Interviewer: The target is the ATP-dependent Clp protease adapter protein ClpS from Cyanobacteriota: MSTAPTVTPERSNQTVRKTYPNYKVIVLNDDFNTFQHVAECLVKYIPGMTGDLAWDLTNQVHYEGQAIVWVGPQEPAELYHQQLRRAGLTMAPLEAA

The starting minibinder is: PSSDEEYEFFLRMLEEYFERKRRRARRRGVPSERIERQYRRFKEEMERYYREGRVFPFFQLPI

Co-folded model of the target and the binder:
């Protein structure tokens, strides 16, 4: 065996906490998606989303123009953003929190 | 509480919803003709639901 290892003995540092920038997934108001469709999409695609919270956030989109529907690591944020956009929702660009 | 008072409450909700749509359209410089057609349609539908003793499904309005 080589006395000069070329491979890190542990890859992922699974025993070390990592902090990642949080990303906000933000739904915007539009003139064509219904309250029902927006709320159903939130329940379907956002983990832990309840019907009551989805309804509150959907109303927030209507009254305030936007709502943060999820915050977290970049990779899941990109997934949820893409899923909501593909469902027809109007999305703000994904941004670091 | 009479059903007329309930109807007036829901009508006020519909009016506020469309006034917000109109304000948004004015800020963007967009003609409001489509919004006014939607308003007339949904108002007629709300009146029909009321006459039938049914509650208008607000969740089917656009956001």
């Amino acid at each position: 065996m080589s006395t000069a290892p070329t491979v890190t003995p542990e890859r992922s540092n699974q025993t070390v906490r990592k902090t990642y920038p949080n990303y906000k997934v933000i739904v915007l108001n539009d003139d064509f998606n219904t309250f029902q469709h927006v709320a159903e999409c939130l329940v379907k695609y956002i983990p832990g989303m309840t019907g009551d919270l989805a309804w509150d956030l959907t109303n927030q989109v209507h009254y305030e123009g936007q709502a943060i529907v999820w915050v977290g690591p970049q990779e899941p944020a990109e997934l949820y953003h893409q899923q909501l956009r593909r469902a027809g929702l109007t999305m703000a660009p994904l941004e670091a929190a | 509480p009479s059903s007329d008072e309930e109807y007036e409450f829901f009508l006020r909700m519909l009016e506020e919803y469309f006034e917000r749509k109109r304000r948004r359209a004015r800020r963007r410089g967009v003609p409001s003709e489509r919004i006014e057609r939607q308003y007339r349609r949904f108002k007629e539908e709300m009146e029909r639901y009321y006459r039938e003793g049914r509650v208008f499904p607000f969740f089917q309005l656009p956001i």

Designer: Every structure and binding outcome here is computed, not measured.

Interviewer: The first round is L61I, in the binder's tail, where leucine lies against target F35 and shares a backbone hydrogen bond with it. Should this bind worse than the starting design?

Designer: Yes, it is predicted to bind worse, with no reliable pose. Isoleucine branches close to the backbone and may disturb that pairing. The starting design remains the running best.

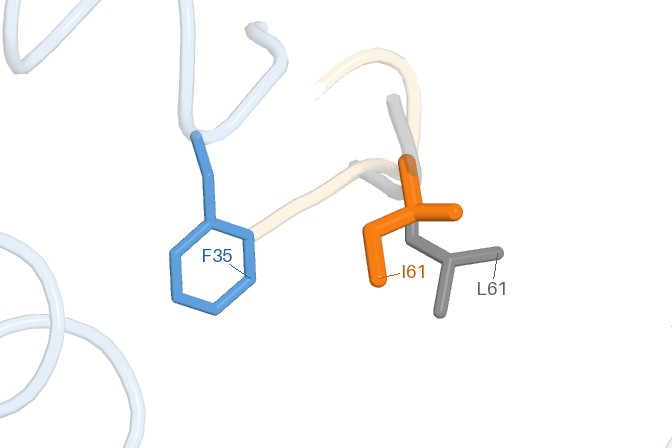
L61I near target F35, with the old side chain gray, the new one orange and target residues blue. Throughout, dashed lines are the polar contacts of just the one model drawn; the description keeps to bonds found in a majority of the models.

Interviewer: Binder R34, in helix 2, only grazes target D31. Would dropping R34A mean missing a better binder?

Designer: No, predicted binding is about the same, so we keep arginine. Alanine makes no lasting contact, suggesting that the original one matters little.

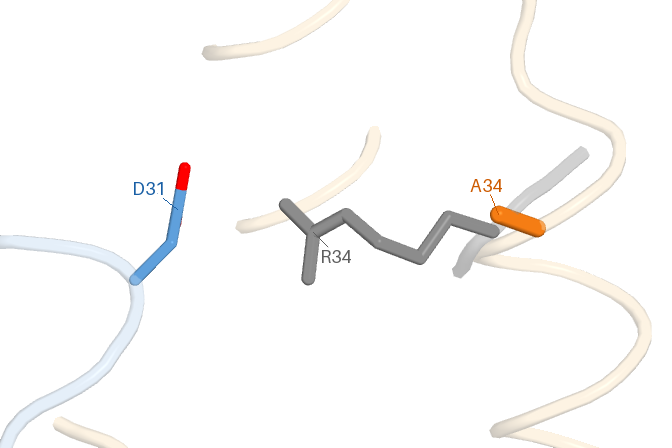
R34A near target D31.

Interviewer: Binder K21, in helix 1, forms a salt bridge with target D31. Would K21N improve on the running best?

Designer: No, it is a predicted setback, and the binder's placement becomes uncertain. Asparagine is shorter and neutral, so losing the charge pair is the likely cost.

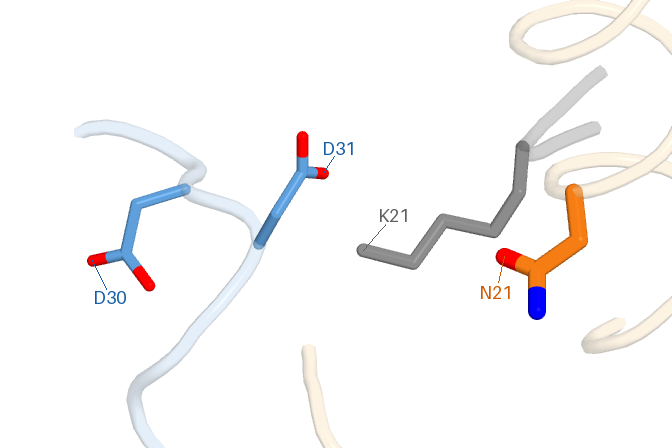
K21N with target D30 and D31.

Interviewer: Along the same helix, R24 hydrogen-bonds to target N29. Should R24G bind worse?

Designer: Yes, the prediction is worse, with no dependable complex. Glycine removes the bonding side chain and may also loosen the helix.

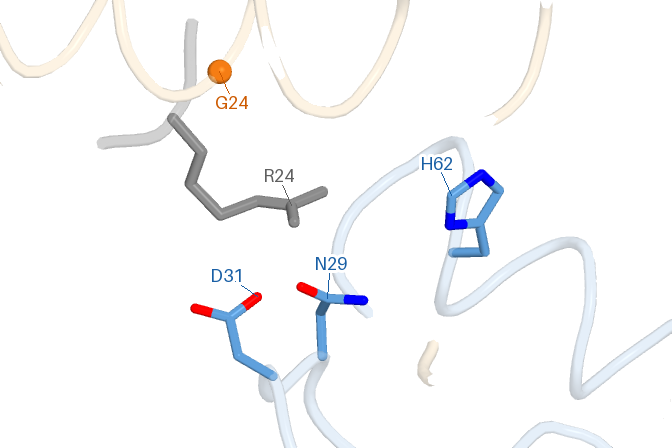
R24G with target N29, D31 and H62.

Interviewer: P62, in the binder's tail, rests against target D31 and F32. Would we miss a better binder by skipping P62N?

Designer: No, drop it; modelled binding declines and no clear pose emerges. Proline's ring probably provides both a contact surface and a restraint on the tail.

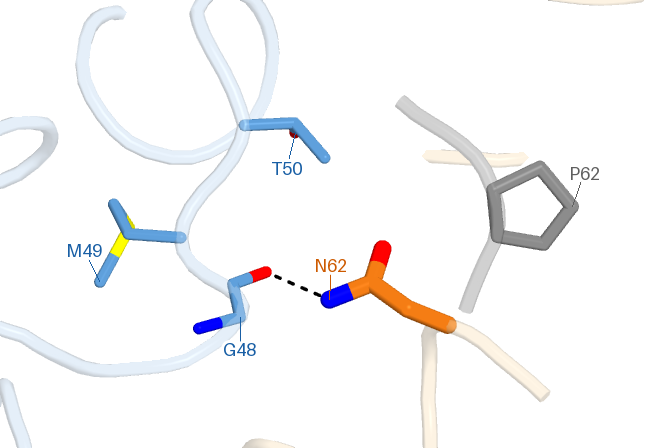
P62N with target G48, M49 and T50, the old binder overlaid on the new pose.

Interviewer: Back at binder R24, the partner of target N29, would R24Y be an improvement?

Designer: No, a computed setback, without a trustworthy pose. Tyrosine can hydrogen-bond, but its rigid ring may not reproduce arginine's flexible reach.

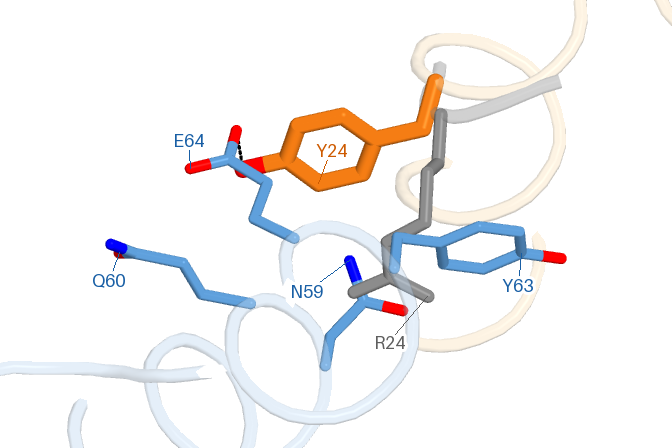
R24Y with target N59, Q60, Y63 and E64, the old binder overlaid on the new pose.

Interviewer: The binder's terminal I63 nestles among target N29, D30, F35 and V38, while its backbone hydrogen-bonds to target N29, N33 and H62. Should I63Y bind worse?

Designer: Yes, it is expected to, and its position is unresolved. Tyrosine is probably too large for this pocket, and displacing it would also put those backbone bonds at risk.

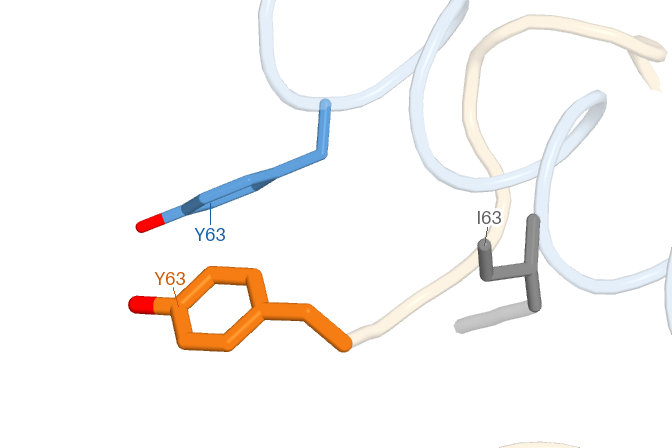
I63Y with target Y63, the old binder overlaid on the new pose.

Interviewer: This round pairs R20W with L61F. Binder R20, in helix 1, leans on target H62 and Y63, and binder L61 on target F35. Would dropping the pair lose a better binder?

Designer: No, predicted binding declines, with no convincing placement. Either aromatic ring might crowd the interface, but their effects can't be separated.

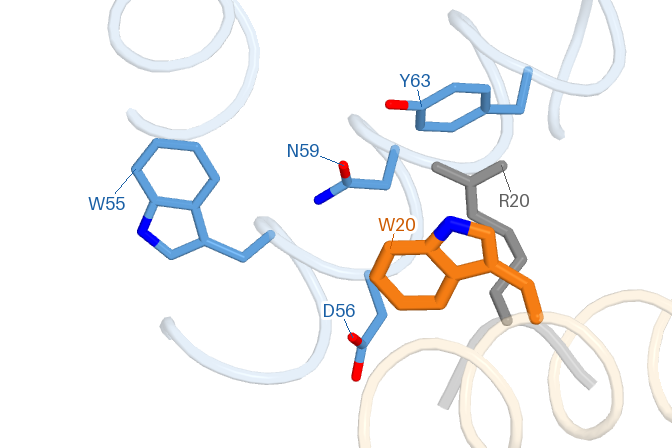
R20W with target W55, D56, N59 and Y63, the old binder overlaid on the new pose.

Interviewer: In the binder's tail, V55 has no steady target contact and Q60 brushes target T34 and Q36. Would V55P with Q60F improve things?

Designer: No, it is modelled as a lateral change, so neither carries forward. Proline stays unengaged and phenylalanine skims the same residues, apparently adding little useful surface.

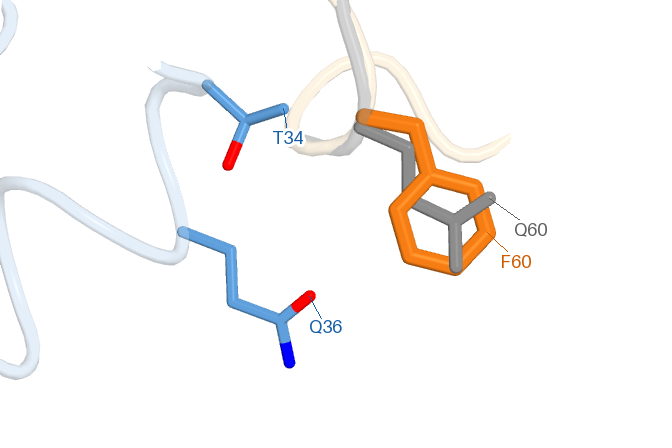
Q60F with target T34 and Q36.

Interviewer: In binder helix 1, Y17 sits against target H62, and K21 pairs with target D31. Should Y17Q with K21S bind worse?

Designer: Yes, the pair is predicted worse, with no settled pose. Losing the salt bridge would fit the K21N result, though the missing aromatic ring could contribute too.

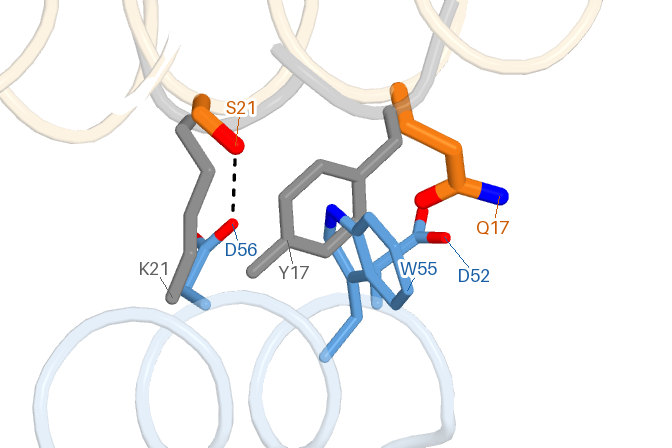
Y17Q and K21S with target D52, W55 and D56, the old binder overlaid on the new pose.

Interviewer: R24L also replaces the binder's hydrogen-bond partner for target N29. Would leaving it out cost us a better binder?

Designer: No, expected binding falls, and the docking is unreliable. Leucine suits helices, so alongside glycine and tyrosine, this suggests a need for arginine's long, charged, hydrogen-bonding side chain.

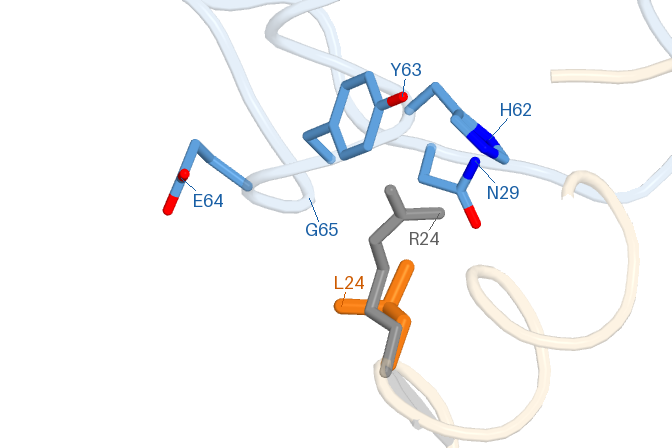
R24L with target N29, H62, Y63, E64 and G65, the old binder overlaid on the new pose.

Interviewer: Would L61R, at the binder leucine touching target F35, improve on the running best?

Designer: No, a predicted setback, with no well-defined complex. A charged group probably suits that aromatic surface poorly. Given L61I, shape seems to matter as well as hydrophobicity.

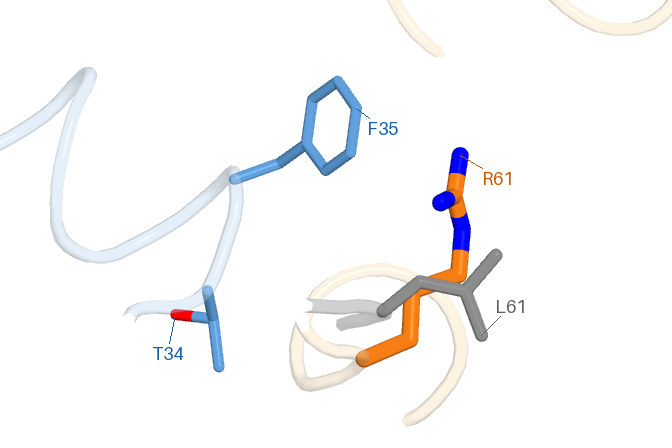
L61R with target T34 and F35.

Interviewer: F59, in the binder's tail, makes backbone hydrogen bonds with target F35 and Q36 and contacts target Q36 and W55. Should F59S bind worse?

Designer: No, it is predicted to bind better and becomes the running best. Serine keeps the same bonds and neighbours. The ring appears dispensable, although the contacts don't explain the gain.

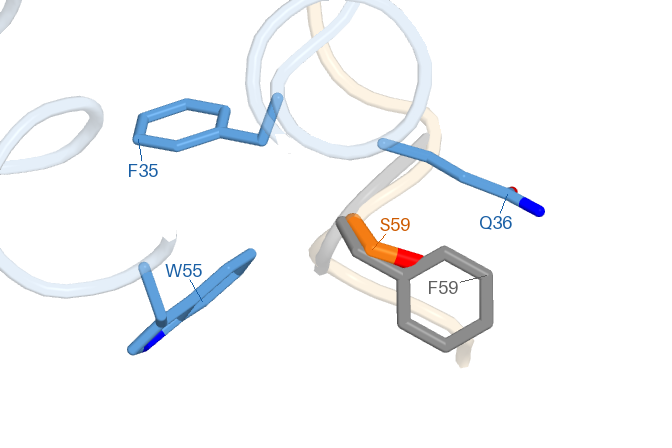
F59S with target F35, Q36 and W55.

Interviewer: Binder Q60 now hydrogen-bonds to target Q36, and binder P62 rests on target D31. Would dropping Q60M with P62W mean missing a better binder?

Designer: No, drop them; computed binding declines. Methionine touches target Q36 without the hydrogen bond. Tryptophan spreads over target D31, F32 and N33, and binder I63 gains packing against N33. That extra contact may not repay the lost bond or rigidity, but neither substitution is isolated.

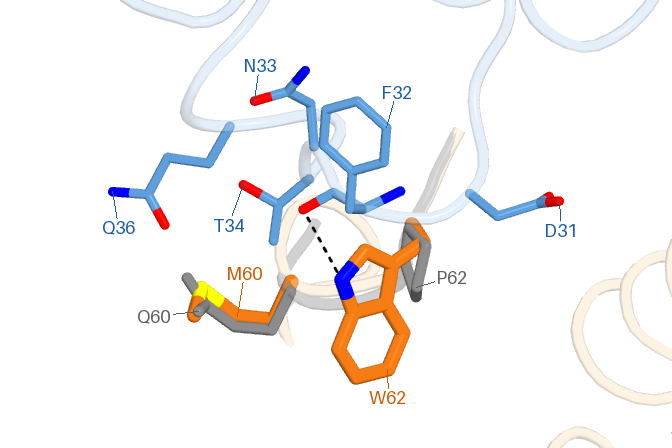
P62W and Q60M with target D31, F32, N33, T34 and Q36.

Interviewer: Binder F9, in helix 1, has no lasting contact with the target. Would F9E improve our hit?

Designer: Yes, it is a predicted improvement and carries forward. Glutamate makes no steady contact either, so the interface offers no explanation. An effect on the binder's own helix or surface charge is possible.

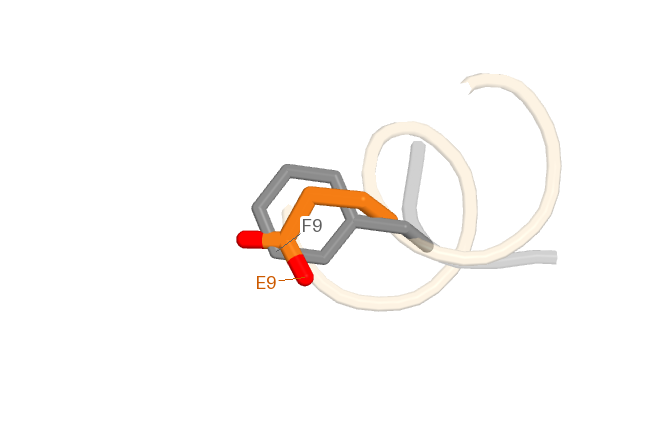
F9E, with no target residue close enough to be drawn.

Interviewer: Binder Q38, in helix 2, also lacks a steady target contact. Should Q38M bind worse than the running best?

Designer: No, it is expected to bind better, and we keep it. Methionine lightly touches target D31, while binder K21 gains a hydrogen bond to the backbone of target D30. The benefit may come indirectly, through positioning that lysine.

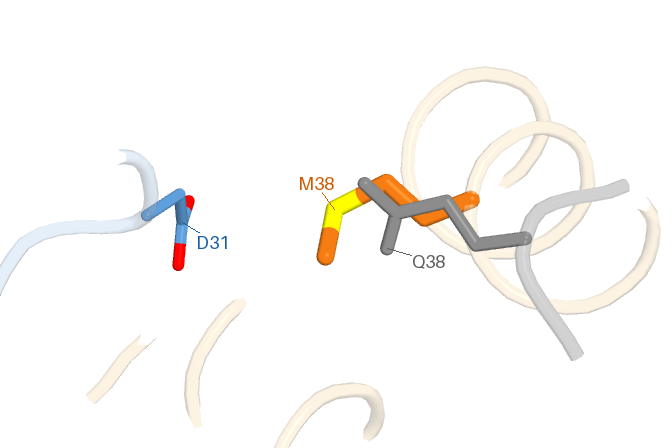
Q38M near target D31.

Interviewer: Binder P62 currently lies against target D31 and F32. Would skipping P62Q lose a better binder?

Designer: No, predicted binding is far worse, with no credible pose. As with asparagine, a flexible polar residue probably can't hold the tail as proline does.

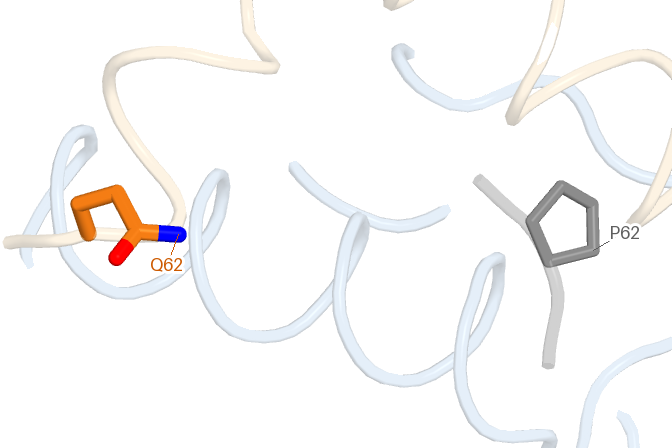
P62Q, the old binder overlaid on the new pose, with no target residue close enough to be drawn.

Interviewer: Binder V55 remains unengaged, while binder I63 contacts target N29, D30, F35, V38 and V61. Would V55A with I63V improve on the running best?

Designer: Yes, a modelled improvement, and both carry forward. Alanine has no steady contact. Valine keeps the backbone hydrogen bonds and all the packing except that against target N29. It may fit the pocket more comfortably, but either substitution could be responsible.

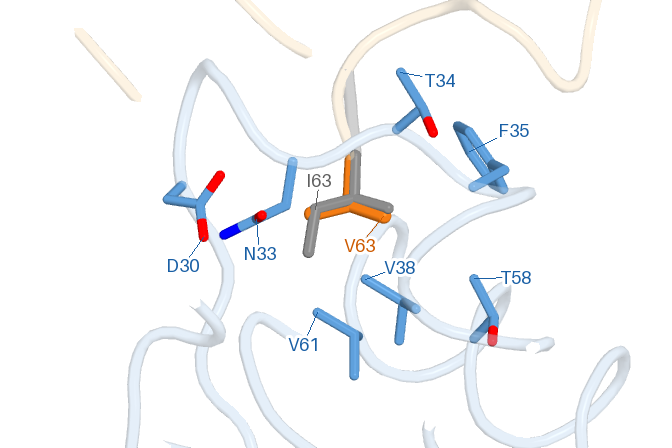
I63V with target D30, N33, T34, F35, V38, T58 and V61.

Interviewer: Which design is best overall?

Designer: The one carrying F9E, Q38M, V55A, F59S and I63V. It is predicted to bind far better than the start, with a confidently modelled interface: PSSDEEYEEFLRMLEEYFERKRRRARRRGVPSERIERMYRRFKEEMERYYREGRAFPFSQLPV

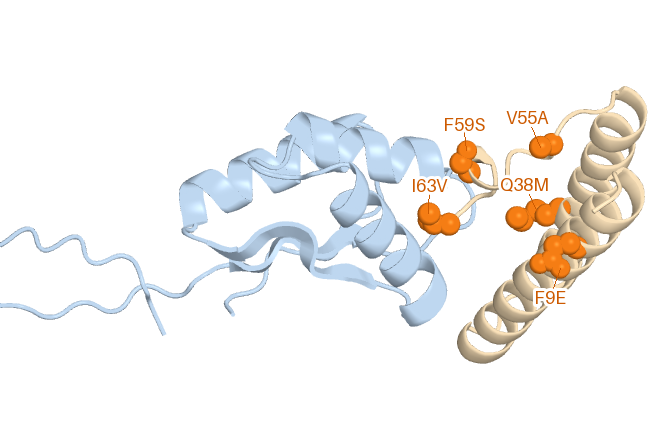
The final complex, with the target pale blue, the binder pale orange and side chains that differ from the start as orange spheres.

Interviewer: What does this target want from a binder?

Designer: The predictions favor a tail whose backbone hydrogen-bonds to target N29, N33, F35, Q36 and H62. Along that tail, they prefer serine to phenylalanine at 59 and retain leucine at 61 against target F35, with proline at 62 against target D31 and F32. Binder position 63 suits a compact aliphatic side chain beside target F35, V38 and V61. Binder Q60 adds a hydrogen bond to target Q36, though its importance is less certain.

On binder helix 1, they favor lysine at 21 for target D30 and D31, and arginine at 24 for target N29 and H62. Binder Y17 and R20 also meet target H62, with R20 reaching target Y63, but neither is changed alone. Outside the main contacts, binder E9 and M38 are favored.

The changes to avoid, by these predictions, are neutral replacements at binder positions 21 and 24, isoleucine or arginine at 61, losing proline at 62, and a bulky aromatic such as tyrosine at 63.